# Stepwise substitutions in an antibody Fv against a NIPSNAP protein

The target is a NIPSNAP domain-containing protein from Paenibacillus solanacearum.

Target sequence: MCIVFVEYKIGAEHREAYVSWMRGMQAAHPQMEWYEGTEQPGLFVEIWHGLRGEPYRAMQAARRGEEVRQPEWQGWDAMVPWVPGGKDKIHIWQFEKVK

Starting Fv, with each chain numbered sequentially: VH: QVQLQESGPGLVKPSETLSLTCTVSGFTGSNSQFSWIRQPPGKGLEWIGYIVGDEIPIFHSPLKSRVTISVDTSKNQFSLKLSSVTAADTAVYYCAKHGAYFSSELGMYKVEIYWGQGTLVTVSS VL: DIQMTQSPSSLSASVGDRVTITCRASENIDHRLAWYQQKQGKAPKLLLYAADFLADGVPSRFSGSGSGTDYTLTISSLQPEDFATYFCQHSSVFSRTFGQGTKLEIK

In silico complex, binder last:
Amino acid sequence: MCIVFVEYKIGAEHREAYVSWMRGMQAAHPQMEWYEGTEQPGLFVEIWHGLRGEPYRAMQAARRGEEVRQPEWQGWDAMVPWVPGGKDKIHIWQFEKVK
Amino acid sequence: QVQLQESGPGLVKPSETLSLTCTVSGFTGSNSQFSWIRQPPGKGLEWIGYIVGDEIPIFHSPLKSRVTISVDTSKNQFSLKLSSVTAADTAVYYCAKHGAYFSSELGMYKVEIYWGQGTLVTVSS
Amino acid sequence: DIQMTQSPSSLSASVGDRVTITCRASENIDHRLAWYQQKQGKAPKLLLYAADFLADGVPSRFSGSGSGTDYTLTISSLQPEDFATYFCQHSSVFSRTFGQGTKLEIK
């Protein structure tokens, strides 16, 4: 089993818009869990379960602002203006379960 | 349009294995979630389990020891096996697909759930 | 597992009435809630998701509200085709729980 971990900050002035938008994005991608840091307000983490191969690369491309043909990965660039430092501050890592 | 159809035996003997297949047509896309849900006659809906792509399925905890869900992407089919059945497993069984598409008109995703017609499985001697 | 409790279990109403159905979760579910309509002998139909997002093809007389543990489905002016059973569902990666249902009958 693998997970994809996505981490970024959301500017405090954008939090309300981000949260409202992300509720819709999470509903469209139910394999994703969504968290905020308990000691770091405005730091958000997404945990994507089972995202690997082409779907993982498509999600990465979408989060980096590349054009993505898959309809399920469109629209993710809407959050970039809310991230201090822009898309380069959206950190994405894939992890495998330790065997 | 996305269409799902359940198939399999409508009558299963106690202690045997209930086996159903869902055939999906009109499907495109890489990030699909497939579920099995059941409804005992005159009662509410019970989620059985789901699978995303070809990953490990996730099951409703009380059923976990008896349930297998698998996908054959080459045939656009996903399957349910429920072992050691009793009369309590008599229900209408539905397969369902979680779908989402981006609406350029709205600038946002729309969620849809596609359901099969359901198939009654009776567990009886 | 998270429990979902619907109120009322059944409801009688007339065409044109405003109807509300509530769903209470055993813990905070953060708007991860859907509403379904099921007519007798048919598969369920999605009405709302993410607590208040309207699904395609669903009339605007249907609306959702709520947060935390308490959620509400509202039908603003009941139509003859709205007599059905309604279910809420919490949905997370590891848990999918339906409420017990609310049967809406003609008065």

Every structure and outcome here is a computed prediction, and none comes from an assay.

1. What does H:p.Val52Leu do in CDR-H2? Predicted binding is improved, and the leucine design becomes the running best. H:Val52 only grazes the target's Gln31, while leucine, one carbon longer, rests against it (H: and L: mark the antibody's heavy and light chains; unprefixed residues are the target's). The extra reach may fill a small gap. Nearby, H:Ile56 meets Met1 and H:Glu55 leaves Gly50.

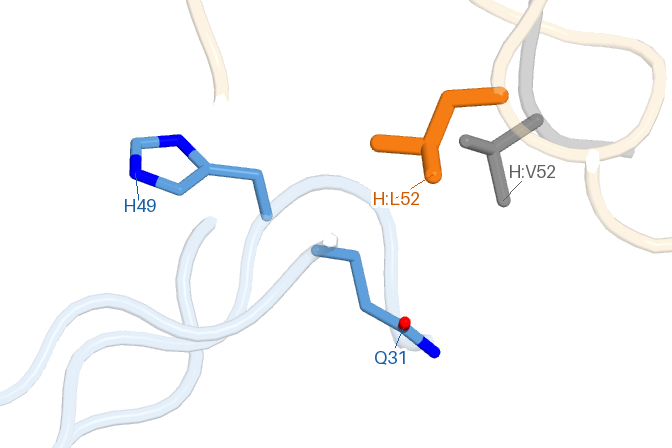
H:p.Val52Leu beside the target's Gln31 and His49, with the old side chain gray, the new one orange and target residues blue. Each close-up shows one of several predicted models, with close polar atoms joined by dashes; the discussion ignores those that don't recur across predictions.

2. How does L:p.Val93Ser fare in CDR-L3? It ranks lower than the running best, so valine stays. Both side chains lie against Gln31, Glu33 and His49. The serine design adds hydrogen bonds with Glu33 and the backbone of Pro30 and Gln31, plus a salt bridge from L:Arg32 to Glu33. The contacts alone do not explain the drop, though polar groups must shed water to pair up, and the new bonds may not repay that cost and the lost nonpolar bulk.

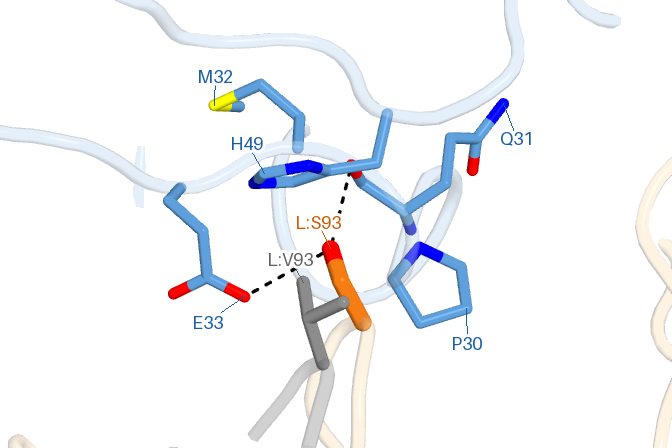
L:p.Val93Ser with the target's Pro30 to Glu33 and His49.

3. What follows from H:p.Tyr109Arg in CDR-H3? Predicted binding is essentially unchanged, and tyrosine is retained. H:Tyr109 nestles against Met25, Ala28, His29, Glu72 and Gln74, and hydrogen-bonds to the backbone from Pro71 to Gln74. Arginine keeps most of the packing but, of those bonds, only the one to Pro71. Its new bond to His29, and contacts from H:Gly107 and H:Met108 to Trp21, may make up the difference.

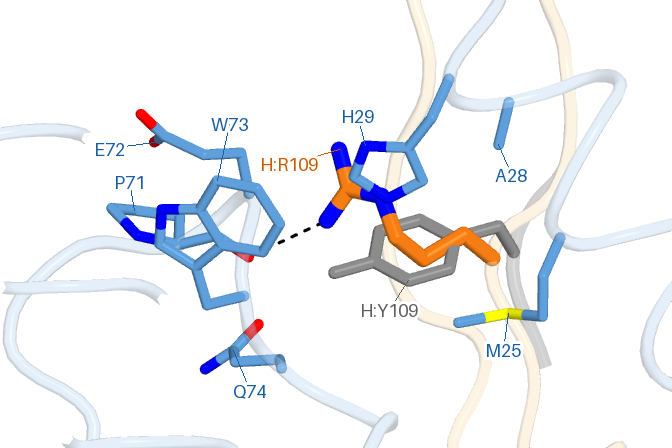
H:p.Tyr109Arg among the target's Met25, Ala28, His29 and Pro71 to Gln74.

4. Does L:p.Arg96Leu matter in CDR-L3? The design ranks level with the running best and is set aside. Arginine merely brushes Pro30, and leucine has no lasting target contact, so there seems little to lose. H:Ile56 also lets go of Met1, suggesting that this contact contributes little.

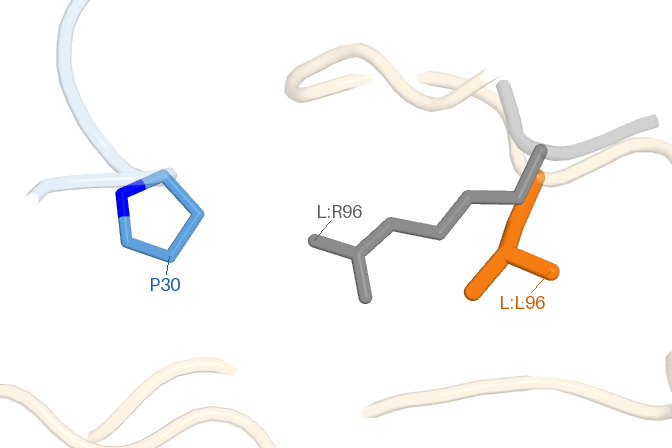
L:p.Arg96Leu near the target's Pro30.

5. What about an aromatic ring there, with L:p.Arg96Tyr? The computed effect is neutral, and arginine remains. Rings often stack well on proline, but this tyrosine does not settle on Pro30 or any other target residue, giving up only arginine's glancing touch.

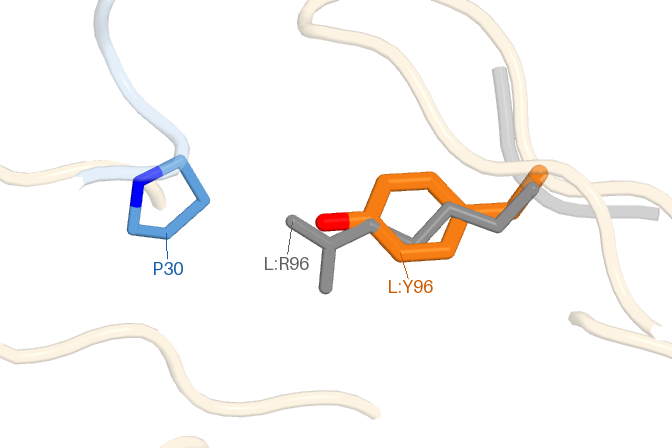
L:p.Arg96Tyr near the target's Pro30.

6. How does the model judge H:p.His98Asn in CDR-H3? The substitution is computed to be unfavorable and is discarded. H:His98 hydrogen-bonds to the backbone of Ala27 and lies against Ala28 and Pro30, where a target helix gives way to a loop. Asparagine keeps only a faint touch on Pro30. H:Tyr109 also loses His29, although H:Asn31 gains a bond to Gln31. Histidine probably suits this spot because its ring supplies both a hydrogen bond and a flat packing surface.

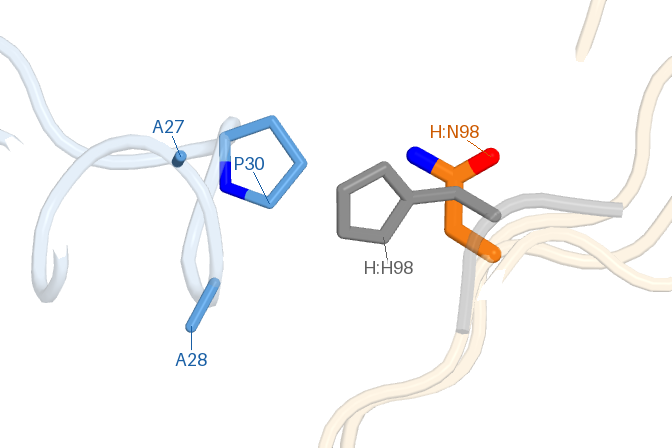
H:p.His98Asn with the target's Ala27, Ala28 and Pro30.

7. What happens when H:p.Leu52Ile and H:p.Ile56Thr in CDR-H2 join L:p.Phe53Val in CDR-L2 and L:p.Arg96Tyr? Predicted binding is reduced, and the set is dropped. H:Ile52 still meets Gln31, and L:Tyr96 skims Pro30 as arginine does. H:Thr56 loses Met1, and L:Val53 gives up phenylalanine's contact with Arg23 and Gly24, while L:Asp30 gains a salt bridge to Arg23. Losing touch with that helix at light position 53 is a plausible cause, but this step cannot separate the substitutions.

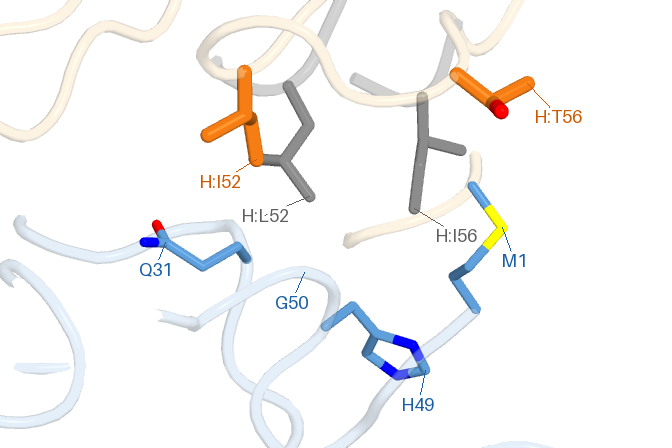
H:p.Leu52Ile and H:p.Ile56Thr with the target's Met1, Gln31, His49 and Gly50.

8. Where does L:p.Arg32His in CDR-L1 land? It ranks about the same as the running best, which stays in place. Histidine leans on Gln26 just as arginine does, so this contact appears to need neither arginine's full length nor its permanent charge.

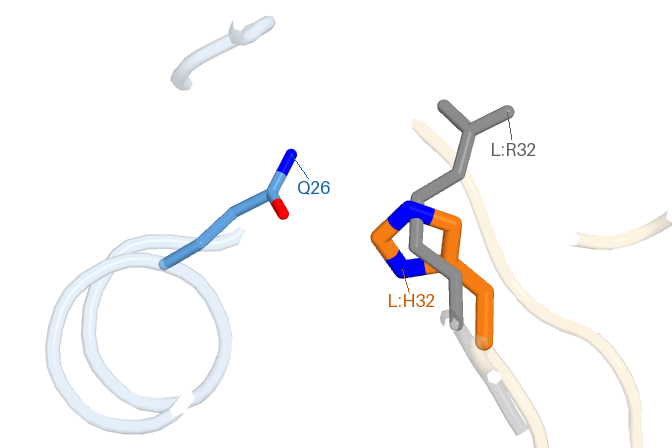
L:p.Arg32His beside the target's Gln26.

9. How does a β-branched side chain do, with L:p.Arg96Ile? Predicted binding holds steady, and the substitution is not kept. Isoleucine loses the marginal contact with Pro30 and finds no other partner. With leucine and tyrosine also neutral, this position seems to sit at the fringe of the interface.

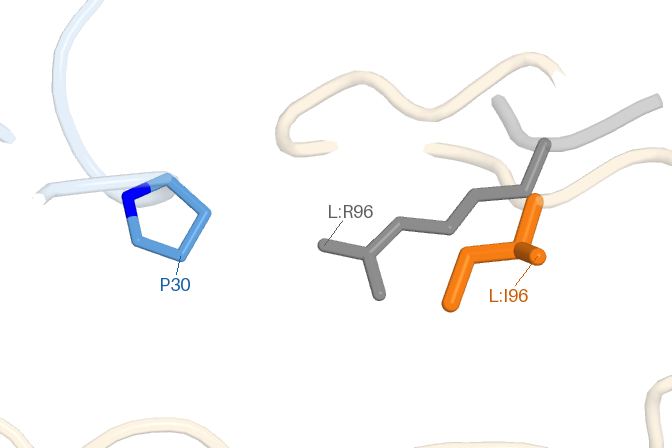
L:p.Arg96Ile near the target's Pro30.

10. What is the effect of L:p.Phe53Arg in CDR-L2? The design is more likely to bind, by the model, and becomes the running best. Phenylalanine lies across Arg23 and Gly24, whereas arginine hydrogen-bonds to the backbone of Ser20, a turn earlier in the same helix. A long, flexible hydrogen-bond donor apparently suits this surface better than a ring, even though the framework residue L:Tyr49 slips off Ala27.

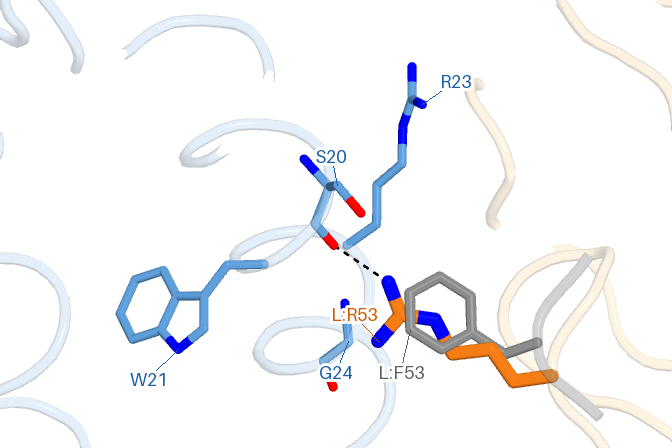
L:p.Phe53Arg with the target's Ser20, Trp21, Arg23 and Gly24.

11. What comes of removing a charge in CDR-L1 with L:p.Asp30Asn? Predicted binding is unchanged, so aspartate stays. Its salt bridge with Arg23 becomes a hydrogen bond from the similarly shaped asparagine, suggesting that a neutral polar partner is enough. Elsewhere, L:Tyr49 regains Ala27 and H:Gln33 leaves Pro30.

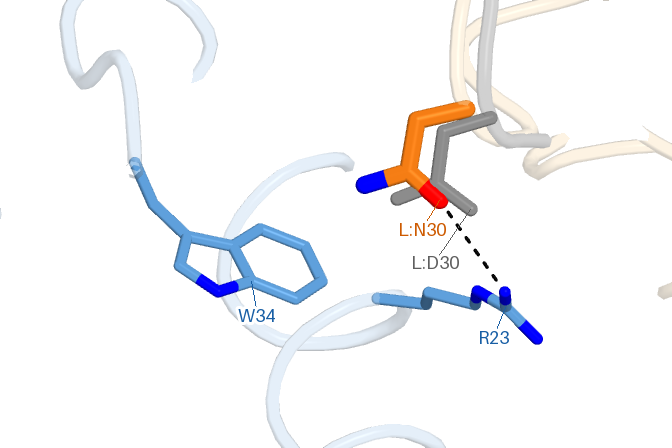
L:p.Asp30Asn with the target's Arg23 and Trp34.

12. How does CDR-H3 respond to H:p.Tyr109Pro? The variant ties with the running best and is not adopted. Proline keeps the packing on Met25 and Ala28 but loses His29, Glu72 and all of tyrosine's bonds to the target backbone. The contacts do not readily explain why this costs so little. As in step 3, H:Met108 picks up Trp21, so the loop may be compensating.

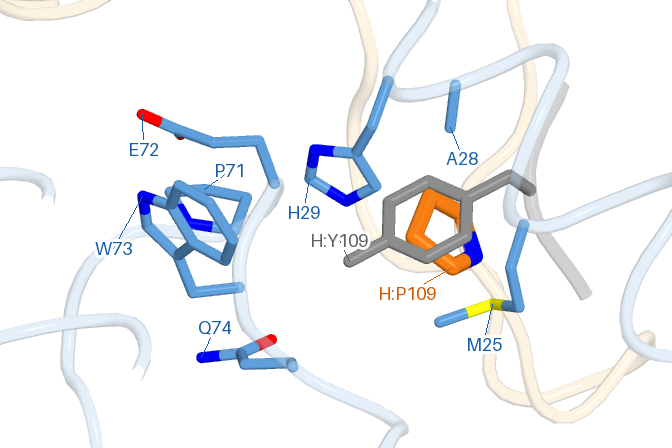
H:p.Tyr109Pro among the target's Met25, Ala28, His29 and Pro71 to Gln74.

13. What does L:p.Arg53Ala do to the running best? Predicted binding is reduced, and arginine is kept. Alanine cannot make the bond to Ser20 and has no steady contact with the target. This supports the idea that step 10 gains from what arginine adds, beyond simply removing the ring.

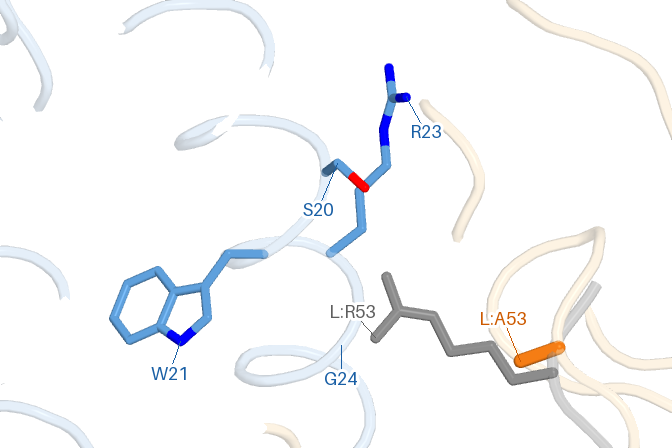
L:p.Arg53Ala with the target's Ser20, Trp21, Arg23 and Gly24.

14. How does H:p.Leu52Ile fare on its own? It ranks about equally, and leucine remains. Leucine now touches both Gln31 and His49, while isoleucine keeps only Gln31, and L:Arg32 gains a hydrogen bond to Gln26. Size seems to matter more than branching here, making this substitution an unlikely cause of the drop in step 7.

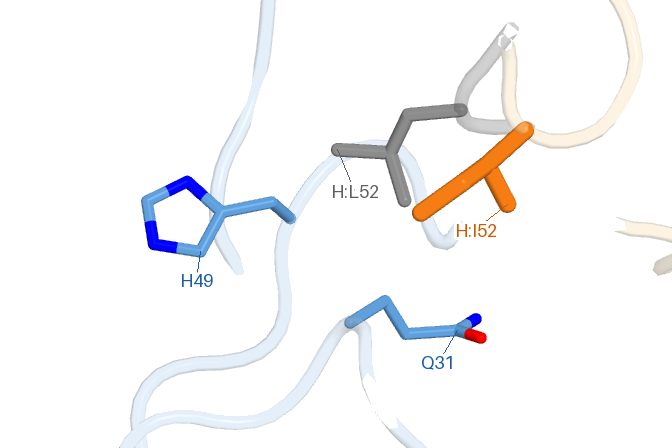
H:p.Leu52Ile beside the target's Gln31 and His49.

15. What happens when H:p.Ile56Thr joins H:p.Ala100Met and H:p.Phe102Trp in CDR-H3 and L:p.Ser91Ile in CDR-L3? Predicted binding is improved, and the whole set enters the running best. H:Met100 keeps alanine's contact with Ala28 and extends to Glu72. H:Trp102 lays a larger ring on the same Gln74 and Gly75, and L:Ile91 reaches Pro30, where serine has no stable contact. H:Thr56 gives up slight contacts with Met1, Gly50 and Arg52, while H:Leu52 closes on Gly50 and H:Asp54 on Gly50 and Arg52. H:His98 no longer packs against Ala28. Burying more nonpolar surface may explain the gain, but no single substitution can take the credit.

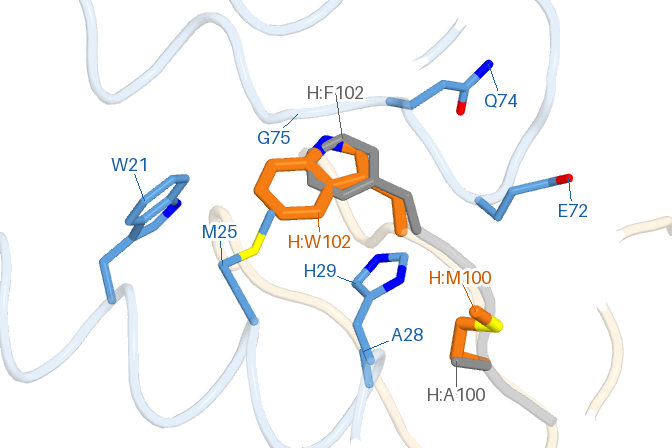
H:p.Phe102Trp and H:p.Ala100Met with the target's Trp21, Met25, Ala28, His29, Glu72, Gln74 and Gly75.

The design from step 15 is the best overall. It carries H:p.Val52Leu, H:p.Ile56Thr, H:p.Ala100Met, H:p.Phe102Trp, L:p.Phe53Arg and L:p.Ser91Ile, and ranks far higher than the start, with a confidently predicted interface.

Final sequence: VH: QVQLQESGPGLVKPSETLSLTCTVSGFTGSNSQFSWIRQPPGKGLEWIGYILGDETPIFHSPLKSRVTISVDTSKNQFSLKLSSVTAADTAVYYCAKHGMYWSSELGMYKVEIYWGQGTLVTVSS VL: DIQMTQSPSSLSASVGDRVTITCRASENIDHRLAWYQQKQGKAPKLLLYAADRLADGVPSRFSGSGSGTDYTLTISSLQPEDFATYFCQHISVFSRTFGQGTKLEIK

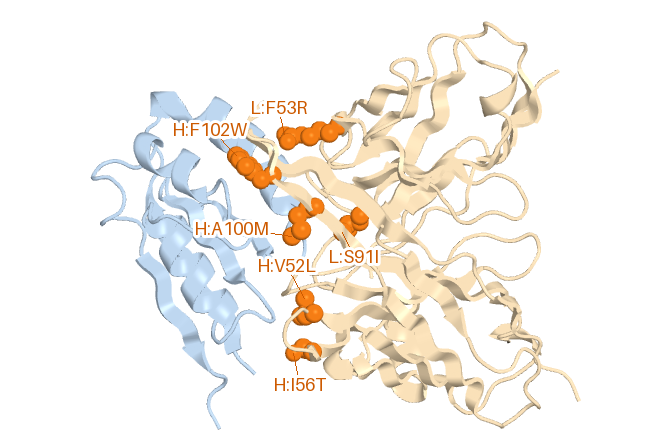
The whole final complex, with the target pale blue, the binder pale orange and side chains that differ from the start as orange spheres.

What does this target want from a binder? The predictions favor a close fit along the helix from Ser20 to Ala28 and the loop that follows it. The clearest preferences are histidine at heavy position 98, bonding to the Ala27 backbone and covering Pro30, and arginine at light position 53, reaching the Ser20 backbone. Around Gln31 and His49, the model prefers aliphatic side chains: leucine or isoleucine at heavy 52, and valine at light 93.

Larger hydrophobic residues at heavy 100, heavy 102 and light 91, facing Ala28, Glu72, Gln74, Gly75 and Pro30, are favored as a group, alongside threonine at heavy 56. Light 30 accepts either aspartate or asparagine opposite Arg23. Light 32 and light 96 tolerate the replacements tried, as does heavy 109 despite its broad contact with the target.

The predictions argue against shortening light 53 to alanine, replacing the ring at heavy 98 with asparagine, or trading valine at light 93 for serine, even when the modelled structure shows extra hydrogen bonds.